Student: The target is uS3, a protein of the bacterial small ribosomal subunit. The site is a face of beta strands, with neighbouring helices and loops.

Target sequence: MGQKVHPIGFRLGISAEHTSKWYAEGKEYPEFLLKDLMVKDFLKKKLSQASVSKITIERPTKAAEITIHTARPGIVIGKKGEDVEILRKKVASMMELNLNNVKINIEEIRKPEINAQLVAEGIASQLERRIMYRRAMKRAVQNSMRLGVLGIKVNIAGRLNGAEIARSEWYREGRVPLHTLKAKIDYGFAEAMTTYGIIGIKTWIYSGEAEDESTQDKGK

Starting nanobody: QWQLVESGGGLVQAGGSLRLSCTASGFILSNHVNAWYRQTAGNEREWVAFINRRGRTKYAKSVKGRFTISRDNAKNTVYLQMNSLKPEDTAVYYCATFSWSRYYDGFYEYWGQGTPVTVSS

Predicted starting complex, target first:
């Protein structure tokens, strides 16, 4: 499983997709970018048991509004909200903002099986516990399809089951219109750290949007 | 072209310290997952530490608490600070970089040539 893409083209595509979609607001955005990254990483690490799919930060003037998207909001909030208040205090300190100007919103993910990021993270967790990768992939696809998504694709790349030569495998059910600009595809990526190396998991989920007539004709 | 060059290996007494460096050319290290591996004669490479794009780190059990991975983005260099070295840490140490494309199947791994480390009793 050698390289399939010239390094320059690969590097540019990866950098643009995974690291540069973020925009800071305001005049001090290099510093805000650094602080925002530190806050997101702190929250992802601290809330590792809460199945957090996304953390967004909005910065109105001299304030910050952080939204944590999680499948388990009770773990984030804690008893009578005490855990979320502890987080708010720490985040305000890290961002060097007045506590009164920092707000944490919790958005519940009611169906984690159709959230591409959480599906990818779930597969990664299973691989770290040495579950067979094909079993993890197929179950994730079956669970999403049972909940009514129009399509799901999972790709796993790395040293699968400890194989000496790196591989890429995928499993797909339904329709995943990756070539259609109007289709809304939920994309997730996670890394599984194993004793044989790091495995990347990519998940695409298509749940259908009423705005795209191609779902009535054909999904190209 | 993409290259990784390790340096900083050598001979050290047990209990001593070394700092390994890995400098990239042709790409920006912080856009990828960076790792250190090591290999003893006759054995498969074993993972030692990694640092992801956001700076999150993980360590193998055998080195946790003694080794530290870090990255200097201005120098495009990843480091492995190795403290309290033991004879069991004797190996060739490899720097590695891992990338996945959203648009292409598979993943890409790039490896340095390795830098030998010997820890004497």

How should I read the variants?

Tutor: All structures and binding effects here are computed, and none is measured. Each variant is one edit to the incumbent, the best design so far, and is compared with it. Numbering runs sequentially along each chain, without an antibody scheme.

Student: In CDR2, R54 rests against the target's helical D41. What does R54Y do?

Tutor: It is predicted to improve binding and becomes the incumbent. Y54 touches both D41 and K44 of the target, and in the shifted pose the binder's W100 reaches target E191. The ring probably offers this helix a broader packing surface.

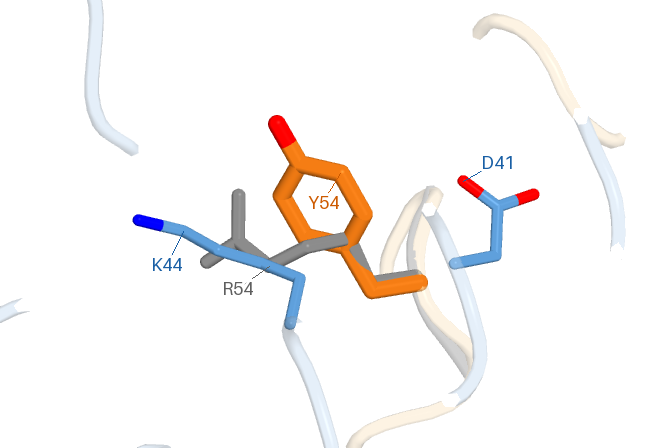
R54Y, with the old side chain gray, the new one orange, and target D41 and K44 blue. Only one of the repeated predictions is pictured each time, with dashes for its possible hydrogen bonds; the discussion ignores those that don't recur across predictions.

Student: N31 in CDR1 has no stable partner on the target. What about N31R?

Tutor: This variant is expected to be a stronger binder, so the edit is kept. The pose adjusts and R31 forms a salt bridge with target D41. Arginine likely supplies reach and charge that asparagine lacks.

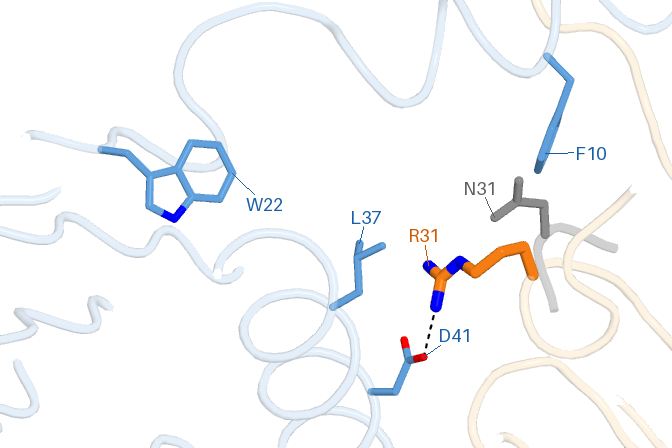
N31R with target F10, W22, L37 and D41.

Student: E109 in CDR3 makes a salt bridge with target R159. How does E109F fare?

Tutor: It scores far below the incumbent. No reliable pose emerges, so its contacts are unknown. Phenylalanine cannot pair with arginine's charge as glutamate does, which may explain the loss.

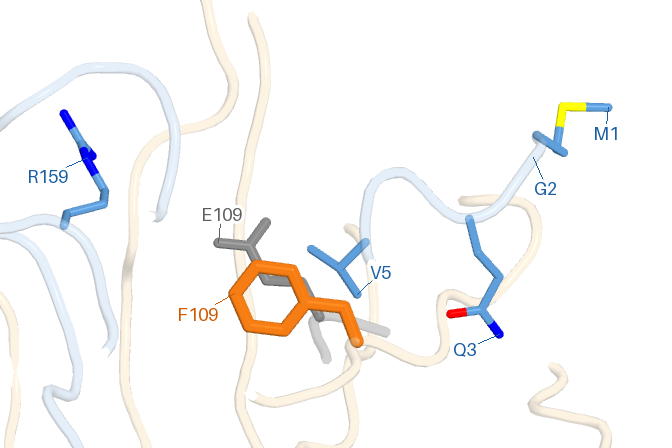
E109F with target M1, Q3, V5 and R159.

Student: R102, also in CDR3, lies against target Y187. What happens with R102N?

Tutor: The edit is expected to hurt. The binder shifts, and N102 only grazes target E17 and Y187. Asparagine is probably too short to lie along the tyrosine ring.

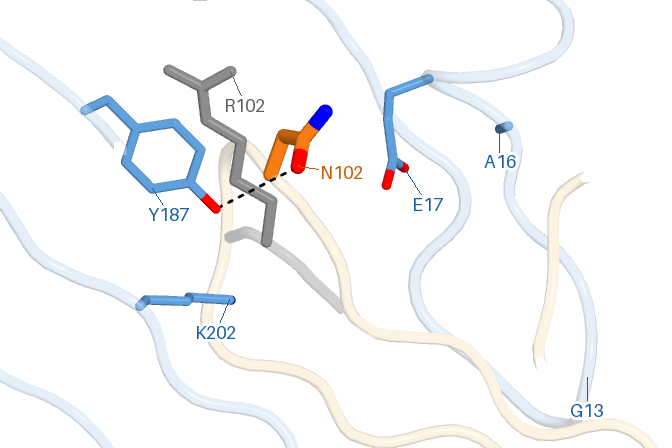
R102N with target E17, Y187 and K202.

Student: And R31I, at the CDR1 position that pairs with target D41?

Tutor: It is predicted to bind much worse, so R31 stays. I31 finds no lasting contact, the framework contacts rearrange, and the binder's Y54 loses target K44. Neither isoleucine nor asparagine matches arginine, suggesting that a long, positive side chain matters here.

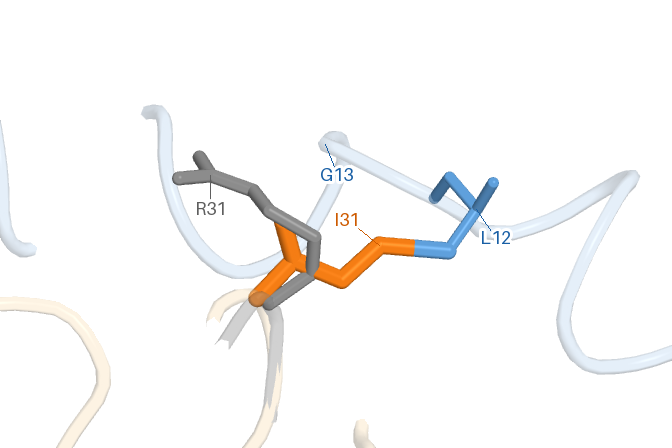
R31I with target L12 and G13.

Student: W100 in CDR3 hydrogen-bonds to the backbone of target A157 and packs against A157, F189, E191, I198, I199 and G200. What of W100A?

Tutor: That is predicted to impair binding. A100 retains only target F189, and other contacts reorganize as the pose moves. A methyl group presumably leaves much of this largely nonpolar patch uncovered, and it cannot donate a hydrogen bond.

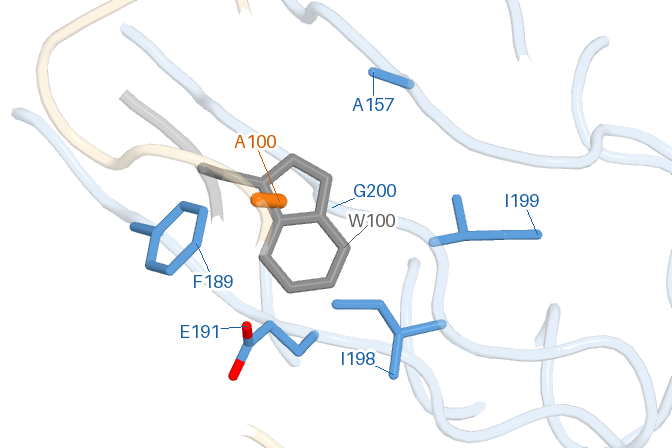
W100A with target A157, F189, E191 and I198 to G200.

Student: D105 in CDR3 only brushes target Q3, N155, S168 and K202. How does D105W compare?

Tutor: It is expected to be a far weaker binder, and it cannot be placed on the target with confidence. Those light contacts don't explain so large a drop. Tryptophan may be too bulky, or the aspartate may help shape the loop.

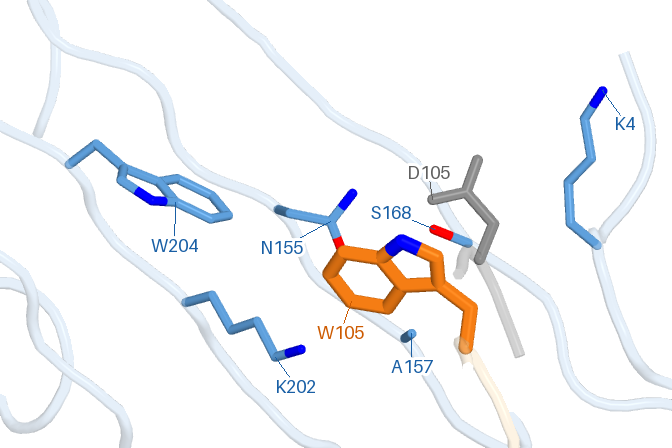
D105W with target N155, S168, K202 and W204.

Student: Y108 in CDR3 hydrogen-bonds to the backbone of target V5 and leans on V5 and P7. What does Y108W give?

Tutor: A variant that scores below the incumbent. In its altered pose, W108 merely skims target Q3. The larger ring lacks tyrosine's hydroxyl and probably fits the target's N-terminal segment less well.

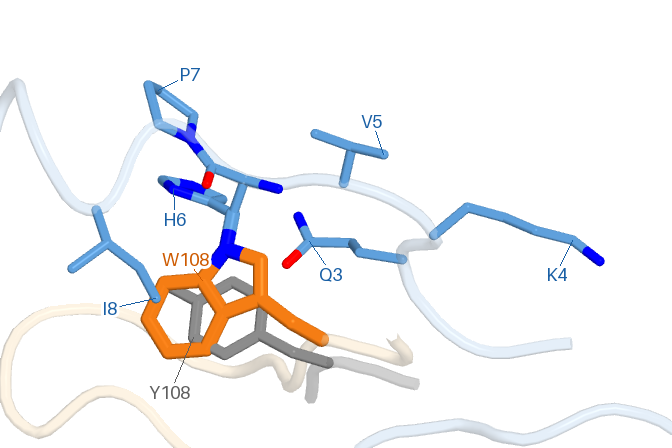
Y108W with target Q3, V5 and P7.

Student: Back at the binder's W100, with its bond to target A157 and its spread across the strands, what about W100I?

Tutor: It is predicted to bind worse. The pose changes, and I100 touches target F189, I198 and I199 but makes no bond to A157. Taken with alanine, this suggests that the patch favors the broad, hydrogen-bonding indole over a merely nonpolar group.

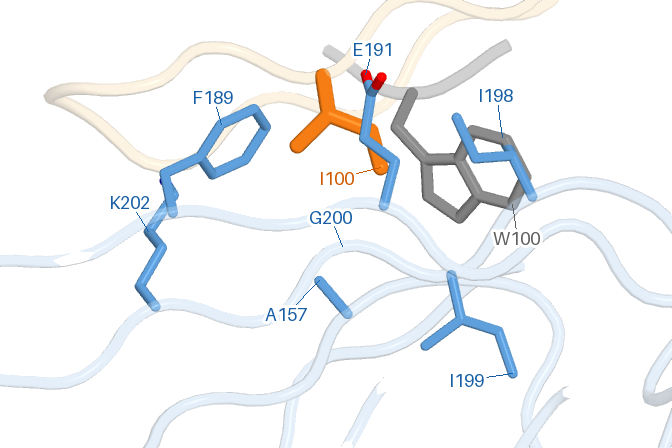
W100I with target A157, F189, I198 and I199.

Student: Y54 in CDR2 sits against target D41 and K44. How does Y54V do?

Tutor: It is expected to hurt greatly. V54 hardly reaches target L37 and D41. As the binder moves, its W47 loses target T195 and its W100 loses target E191. Valine seems too short, while arginine has length but lacks tyrosine's ring.

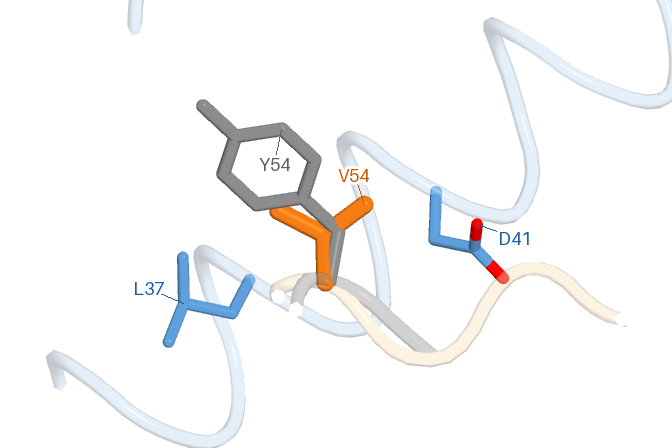
Y54V with target L37 and D41.

Student: Y103 in CDR3 makes glancing contact with target G9. What about Y103H?

Tutor: It scores about level with the incumbent, which stays. H103 has no consistent partner, though a shift lets the binder's D105 hydrogen-bond to target S168. Position 103 probably contributes little directly.

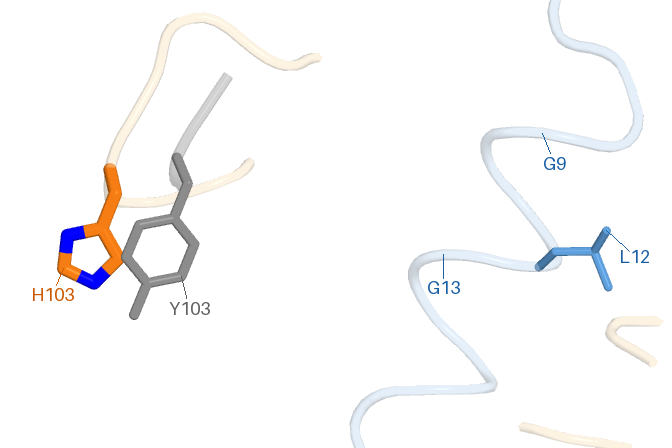
Y103H with target G9, L12 and G13.

Student: What if R102W replaces the CDR3 arginine that rests on target Y187?

Tutor: That is predicted to impair binding severely. W102 leaves Y187 and only brushes target V5, K202 and W204, while the displaced binder's F50 loses target G197. Both a smaller and a bulkier residue fall short, so arginine's flexible length or its charge may be what suits this spot.

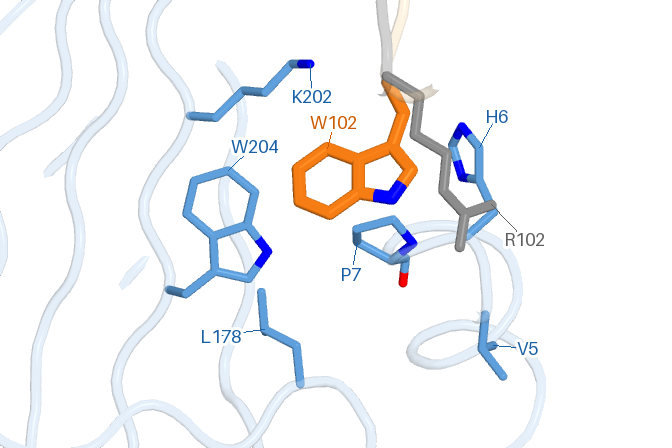
R102W with target V5, K202 and W204.

Student: S99 in CDR3 just reaches target F10. What does S99Y do?

Tutor: Predicted binding is essentially unchanged, and S99 stays. Y99 does pack against F10 in a shifted pose, but the cost of accommodating the ring may cancel the gain.

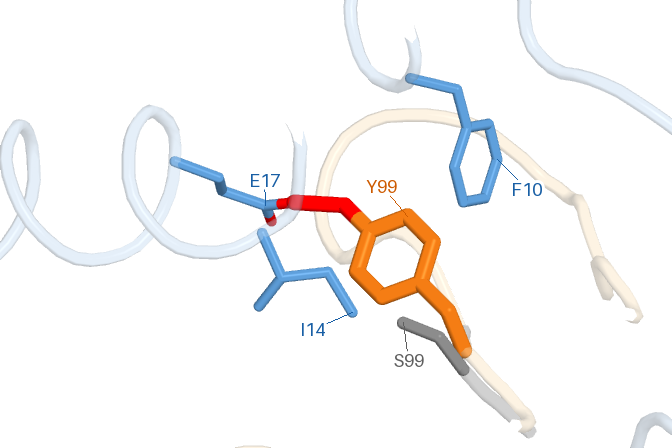
S99Y with target F10, I14 and E17.

Student: K58 in CDR2 packs against target M193 and hydrogen-bonds to its backbone. And K58V?

Tutor: It is expected to help and joins the incumbent. V58 keeps the packing without the hydrogen bond, and in the adjusted pose the backbone of the binder's D105 bonds to target S168. A compact nonpolar side chain may suit methionine better, though the benefit could also come from the shift.

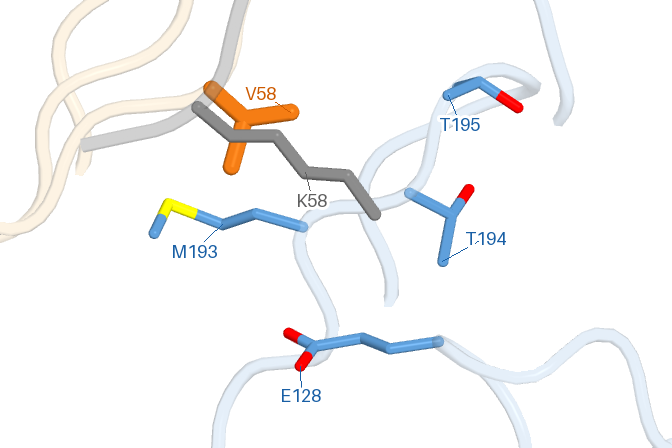
K58V with target E128, M193, T194 and T195.

Student: F107 in CDR3 covers target A157, G158 and A166. How does F107M fare?

Tutor: It is predicted to bind about equally well, so F107 remains. M107 keeps target A157 and G158 but not A166. Elsewhere, binder E44 gains target E164 and binder R56 loses target M193. Methionine seems an adequate nonpolar cover for these small residues.

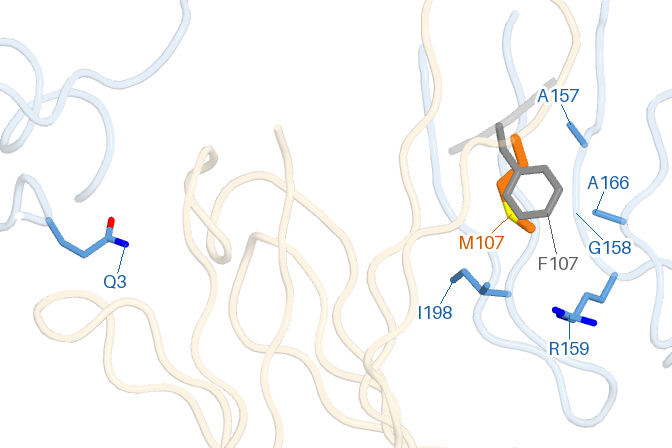
F107M with target A157, G158 and A166.

Student: Which design ranks highest overall?

Tutor: N31R/R54Y/K58V, which scores far above the start. Its interface is predicted with moderate confidence.

Its sequence: QWQLVESGGGLVQAGGSLRLSCTASGFILSRHVNAWYRQTAGNEREWVAFINRYGRTVYAKSVKGRFTISRDNAKNTVYLQMNSLKPEDTAVYYCATFSWSRYYDGFYEYWGQGTPVTVSS

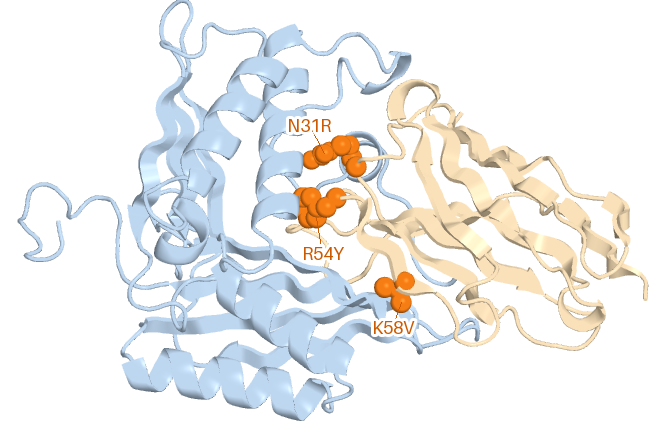
The whole complex, with the target pale blue, the binder pale orange and the N31R/R54Y/K58V side chains as orange spheres.

Student: So what does this target want from a binder?

Tutor: At the target's helix, the predictions favor a long, positive R31 to pair with D41 and an aromatic Y54 across D41 and K44. On its strands, they favor the binder's W100 over the patch around A157, F189 and I198, its R102 along Y187, and its compact V58 against M193.

They also favor keeping Y108 near the target's N-terminus, along with two acidic residues. E109 pairs with target R159, and in the final model D105 pairs with target K153.

Binder positions 99, 103 and 107 each tolerate the one replacement tried. The predictions argue against shrinking the favored residues at 31, 54, 100 and 102, and against tryptophan at 102, 105 or 108 or phenylalanine at 109.